The target was a bacterial DUF1569 domain-containing protein: MRSARPAASGFSGGERRDVKSLARPVDKAEVLRRLRALSPESRRRWGRMSAHQMVCHLSDSFLCVMGRKPVSHATSAFQRTFVKWLALYVPLPWLPGIRTRPEIDQYVGGTKPAEFAADVAQLEALVGMVTEPSRRFDWQPHPIFGPLSDWEWLRWGYLHMDHHLRQFGA

The starting nanobody, numbered sequentially along its chain, was: QLQLVESGGGLVQAGGSMRLSCAASRNIPFDLMGWHRQAPGKQRELVAKILYYETSYADSVKGRFTISRDNTKNTVYLQMNSLKVEDTAVYYCAAYSYFERKRYWGQGTQVTVSS

The two are predicted to dock like this:
Amino acid sequence: MRSARPAASGFSGGERRDVKSLARPVDKAEVLRRLRALSPESRRRWGRMSAHQMVCHLSDSFLCVMGRKPVSHATSAFQRTFVKWLALYVPLPWLPGIRTRPEIDQYVGGTKPAEFAADVAQLEALVGMVTEPSRRFDWQPHPIFGPLSDWEWLRWGYLHMDHHLRQFGA
Amino acid sequence: QLQLVESGGGLVQAGGSMRLSCAASRNIPFDLMGWHRQAPGKQRELVAKILYYETSYADSVKGRFTISRDNTKNTVYLQMNSLKVEDTAVYYCAAYSYFERKRYWGQGTQVTVSS
Repeated sequence: MRSARPAASGFSGGERRDVKSLARPVDKAEVLRRLRALSPESRRRWGRMSAHQMVCHLSDSFLCVMGRKPVSHATSAFQRTFVKWLALYVPLPWLPGIRTRPEIDQYVGGTKPAEFAADVAQLEALVGMVTEPSRRFDWQPHPIFGPLSDWEWLRWGYLHMDHHLRQFGA
Repeated sequence: QLQLVESGGGLVQAGGSMRLSCAASRNIPFDLMGWHRQAPGKQRELVAKILYYETSYADSVKGRFTISRDNTKNTVYLQMNSLKVEDTAVYYCAAYSYFERKRYWGQGTQVTVSS
């Protein structure tokens, strides 16, 4: 019989559990390792993207929040408060099938795949750049959640990468 | 749209050092920059690459070659130390532009390592 208490008792009132974040070196290394395990032939679990399109989608999303790629906003007070809190602070995986902004949607305005190895290298470098302690850019407001703190951005970065890596079994 | 001009090649004795430069015609902050080489009778091969500040090297040059960049001059460098006769090749600067979805090549510069 499994002990029923160790996993459940790891949560106590008012205390945050260790959540994964790009701010944590082990979590950054984890997502980079998972990214490097992809191939152009990796099969998706849901949605329409190829693995290569997913790599470009993740890069576009980082470039948008760094102010290097324009993106339309679809935000409201509810999305900047409750939905943001649910997405970033509740320790659950994001659900499949959430739609993205047209400018980073691979079937609308997203940057199209070209060379897989180069596009993976681009994403690796963007992860490095957004995690630098002395970052050399200003965060732009998230198109749905609005302005985020440094911690919220690095939490978002982990969750977004994790979501799409799980989409491809990585 | 992007022009790359290599300089710094020439003749050097084995064990010596040489520094190659690659000047770009525009800012390259998001471009994947690299050096490739092609020895006589061989295919062009990647030597080193840099994107932002992340670097990567071919195994044959690790510990001997260093890629770097100076964004104020739009220039990428390859410092080559402890040169071997096997390093003799035409060295090409390359850029991969994420936004243009294109790879660009310089014309190449000859490096000859004599024994």

All structures and changes in binding described here were computed, and none was confirmed by measurement.

With P29E+Y53G in place, the binder was predicted to outbind the starting design. In CDR1, P29 had made no lasting contact, whereas E29 formed a salt bridge with R68 in a target loop. In CDR2, Y53 had rested against target R136, and glycine gave that up. The new charge pair was a plausible source of the gain, but the swaps came together, so neither could take the credit alone. Both were carried forward as the baseline.

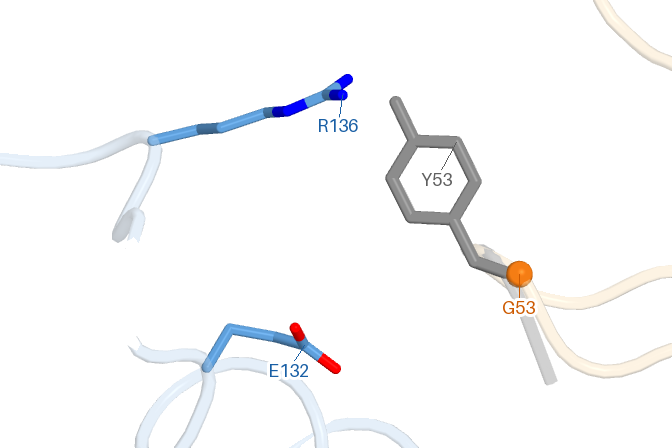
Y53G is shown near target E132 and R136, with the old side chain gray, the new one orange and the target's residues blue. The close-ups each come from a single predicted structure, whose polar contacts are dashed; the text goes by what most predictions agree on, which may be fewer bonds.

What F30M+Y96D produced in the next round was weaker predicted binding, so the baseline stood. The CDR1 ring of F30 had lain against target L63, M66, R68, L126 and M129, while methionine reached only L63. In CDR3, Y96 had touched target A114, E115 and A118 and hydrogen-bonded to D119 and the E115 backbone. Aspartate kept none of this, perhaps because it brought a negative charge toward two acids. Binder F99 picked up target K69, but binder Y98 lost its hydrogen bond to D60, and binder R103 its salt bridge to E115. The cost could not be assigned to either swap alone.

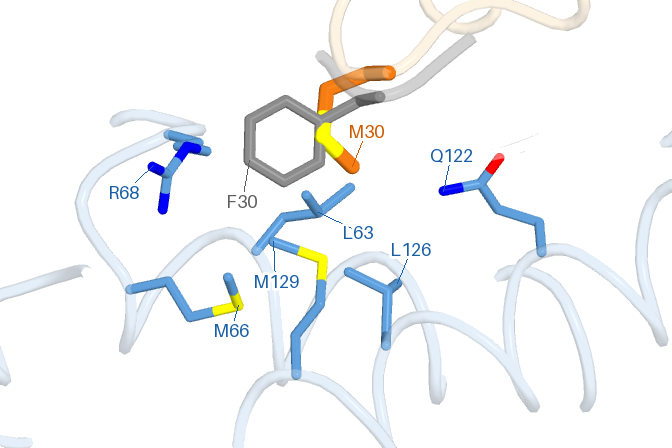
F30M is shown among target L63, M66, R68, Q122, L126 and M129.

Modeling suggested that, upon R101Y, the binder lost a great deal of affinity. This CDR3 arginine had lain along target T111 and A114, hydrogen-bonded to the K112 backbone and paired with D119. The variant could not be placed reliably, so I could only infer that a neutral, rigid ring was a poor substitute for a flexible chain with a positive tip.

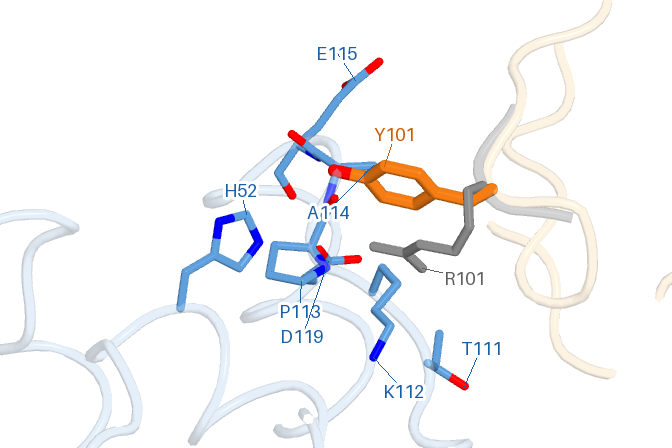
R101Y is overlaid on the baseline pose beside target H52, T111, K112, P113, A114, E115 and D119.

E29Q, applied to the baseline, yielded a looser binder in the prediction and was dropped. Glutamine has nearly the shape of glutamate but lacks the charge that had paired with target R68. That suggested the charge was useful to a side chain of this size, although there was no dependable model of the variant to show it.

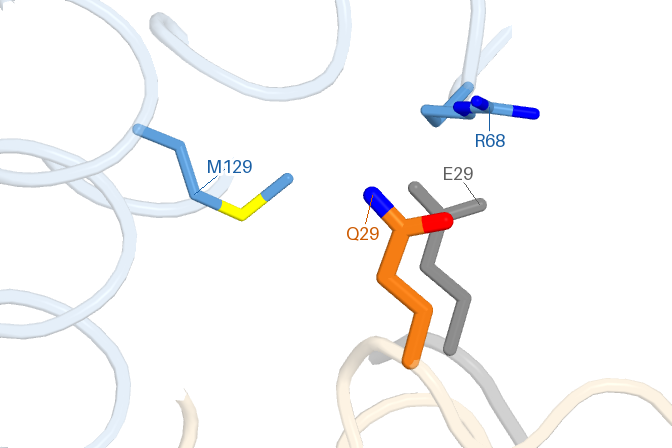
E29Q is shown with target R68 and M129.

With L51D in place, the modeled binder fell far short of the baseline. L51, in CDR2, had sat against Q122 and A125 on a target helix. Where the aspartate would lie remained uncertain, but pressing a carboxylate onto that surface would probably cost both the leucine's nonpolar packing and the water around the charge. Leucine stayed.

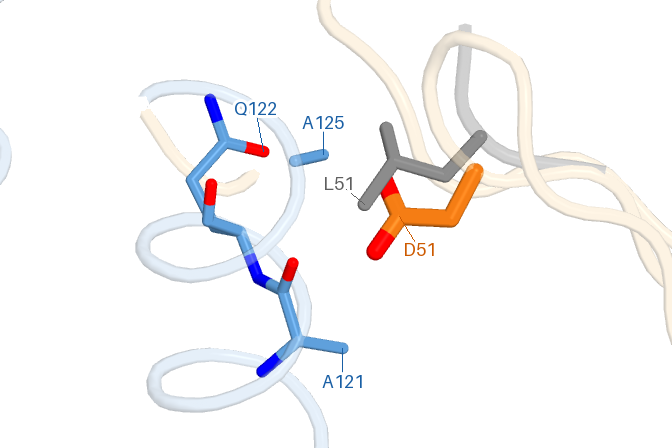
L51D is overlaid on the baseline pose next to target A121, Q122 and A125.

What R101W produced was much weaker computed binding, with no trustworthy placement of the variant. Tryptophan offers plenty of surface and a hydrogen-bond donor, but it cannot replace the salt bridge to target D119. Its bulk may also have fitted poorly along the target loop from T111 to A114.

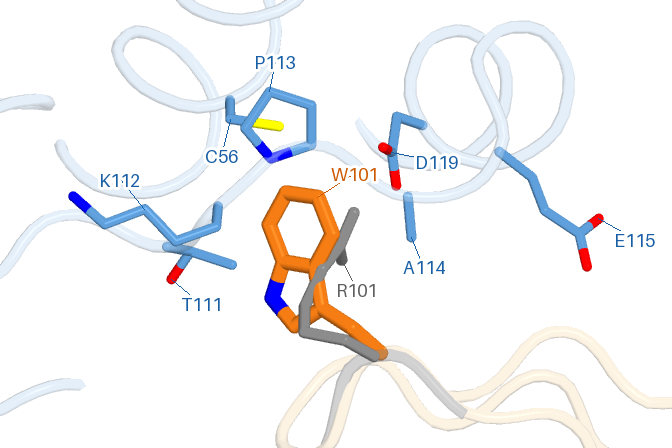
R101W is overlaid on the baseline pose with target C56, T111 through E115, and D119.

Modeling suggested that, upon F30L, the binder retained roughly the same affinity. Leucine kept only target R68 from the broad patch the phenylalanine had covered, while binder F99 gained a contact with target K69. The contacts did not readily explain why losing so much packing cost so little. With no clear gain, F30 remained in the baseline.

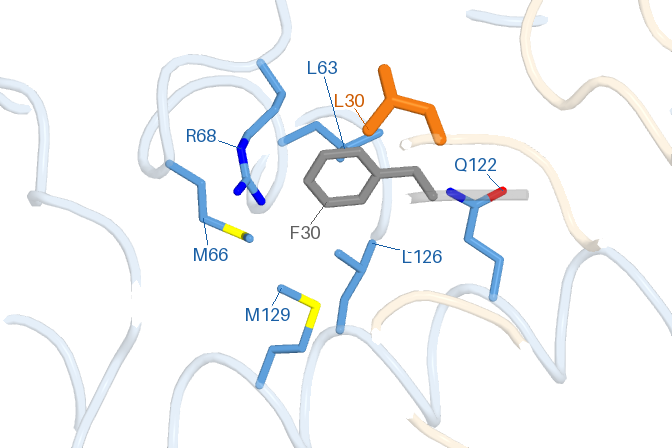
F30L is shown among target L63, M66, R68, Q122, L126 and M129.

E29G yielded what was predicted to be a looser binder. The salt bridge to target R68 disappeared, and glycine made no stable contact in its place. It may also have made CDR1 more mobile. As with glutamine, giving up the charge pair without a replacement interaction seemed costly, and E29 was kept.

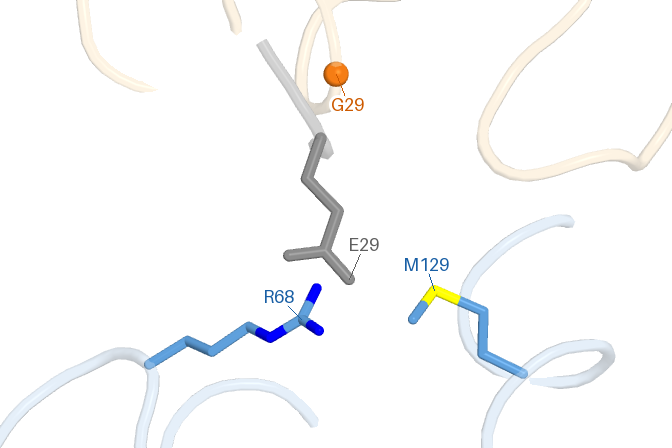
E29G is shown beside target R68 and M129.

With Y98S in place, the binder was predicted to underperform the baseline by a wide margin. This CDR3 tyrosine had fitted against target S59, L63, T111 and Q122 while hydrogen-bonding to D60 and the C56 backbone. The variant's position was unresolved, but serine, despite its hydroxyl, was presumably too short to reach those partners or fill the space left by the ring.

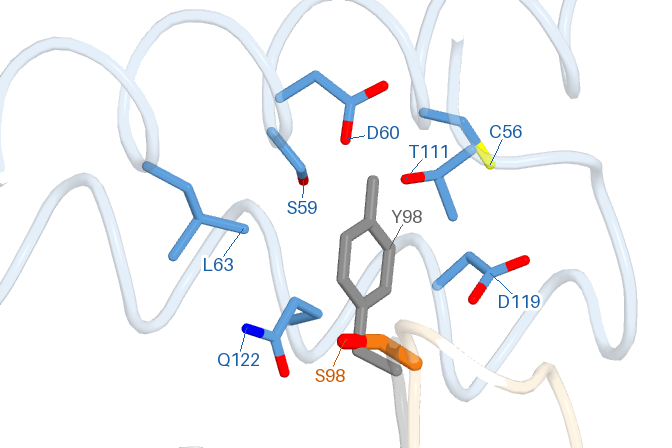
Y98S is overlaid on the baseline pose amid target C56, S59, D60, L63, T111, D119 and Q122.

What F99M produced, one position along CDR3, was tighter predicted binding. Phenylalanine had touched only target L63, whereas methionine kept that contact and added R68. A flexible, unbranched chain may have followed this surface better than a flat ring. The interface also shifted elsewhere: binder Y52 gained a hydrogen bond to the target G128 backbone and contact with E132, while binder Y96 lost its packing against A114, E115 and A118. The benefit therefore need not have been purely local. This variant became the baseline.

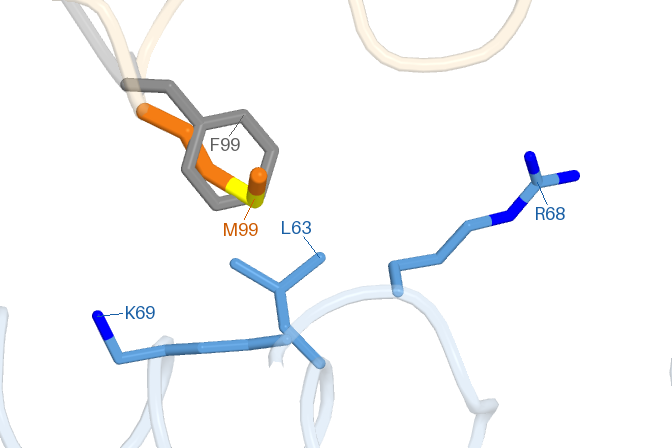
F99M is shown with target L63, R68 and K69.

Modeling suggested that, upon R101Q, the new baseline lost much of its affinity. Its arginine had still been holding target D119 and the K112 backbone. Glutamine can donate hydrogen bonds but is shorter and uncharged. No reliable complex emerged, though the result argued that bulk alone had not been the trouble with the aromatic replacements.

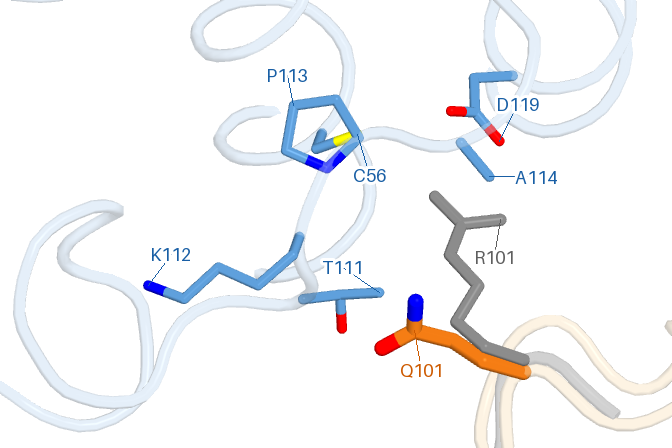
R101Q is overlaid on the baseline pose near target C56, T111 through A114, and D119.

R101N, applied to the same baseline, yielded a far looser binder in the calculation, again without a credible placement. Asparagine is shorter still and just as neutral, so it was unlikely to span the target's K112 backbone and D119 as arginine had. Polarity by itself did not seem to be enough.

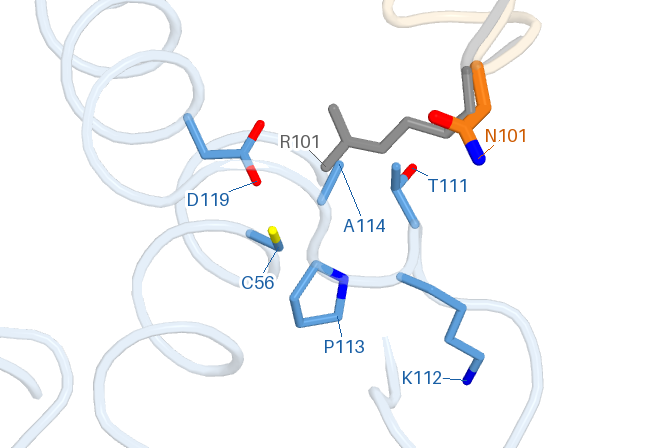
R101N is overlaid on the baseline pose beside target C56, T111 through A114, and D119.

With M99T in place, the binder was expected to bind far more weakly than the baseline. Threonine lost methionine's contacts with target L63 and R68, and binder Y52 lost its packing on target G128 and its hydrogen bonds to E132 and the G128 backbone. A short, branched, more polar side chain probably could not reach the surface that both phenylalanine and methionine had touched. M99 stayed.

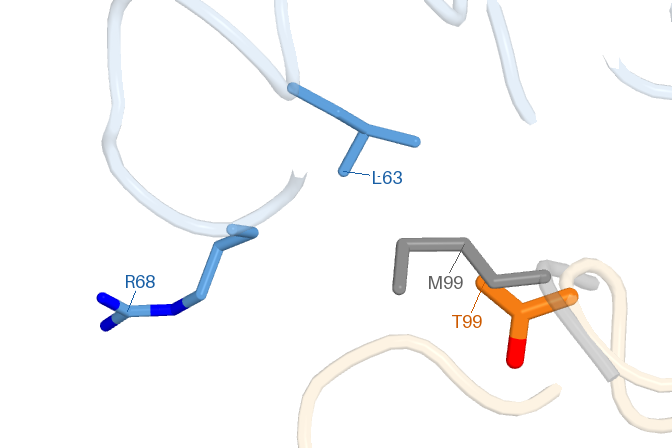
M99T is shown next to target L63 and R68.

What R101W produced when repeated, now alongside M99, was once more much weaker predicted binding. The variant could not be positioned with any certainty. The change at position 99 had apparently not made arginine's bonds to target K112 and D119 dispensable.

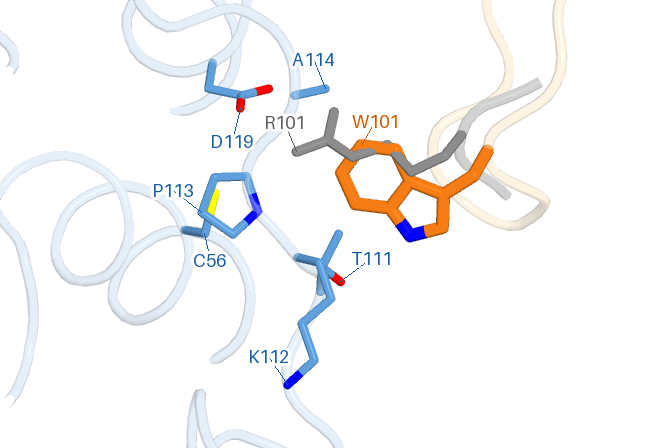
R101W is overlaid on the baseline pose with target C56, T111 through A114, and D119.

Modeling suggested that, upon E29W, the binder gained affinity, and the swap was kept. In this baseline E29 only grazed target R68 and M129, so there was little left of the earlier salt bridge to lose. Tryptophan spread across target M66, M129, R136 and F137. Methionines, an aromatic ring and an arginine are all good partners for an indole. Unlike glutamine or glycine, it seemed to repay the lost charge with a broad packing surface.

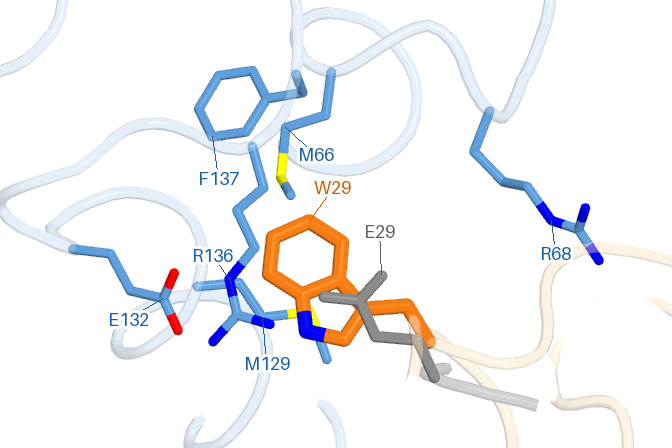
E29W is shown among target M66, R68, M129, E132, R136 and F137.

The best design overall carried P29W+Y53G+F99M and ranked far above the start, with an interface predicted at moderate confidence: QLQLVESGGGLVQAGGSMRLSCAASRNIWFDLMGWHRQAPGKQRELVAKILYGETSYADSVKGRFTISRDNTKNTVYLQMNSLKVEDTAVYYCAAYSYMERKRYWGQGTQVTVSS

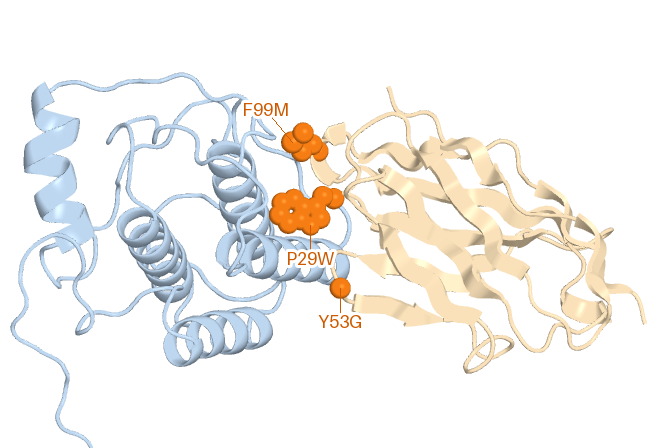
The whole final complex is shown with the target pale blue, the binder pale orange and the side chains that differ from the start as orange spheres.

For this target, the predictions favored a binder built around four positions. Binder 101 needed arginine, presumably for its reach and charge toward target D119 and the K112 backbone. Position 98 favored a tyrosine ring among target S59, L63, T111 and Q122, position 51 a nonpolar leucine against the helix at Q122 and A125, and position 99 a long, flexible methionine over L63, R68 and K69. In CDR1, position 29 did best with a large aromatic on the target's M66, M129, R136 and F137, while position 30 accepted phenylalanine or leucine. Binder Y52 also contacted the target from A125 to E132 but was never varied, and the swaps at 53 and 96 were never tested alone. The predictions argued against neutral aromatics or amides at 101, short polar side chains at 98 or 99, aspartate at 51, and glutamine or glycine at 29.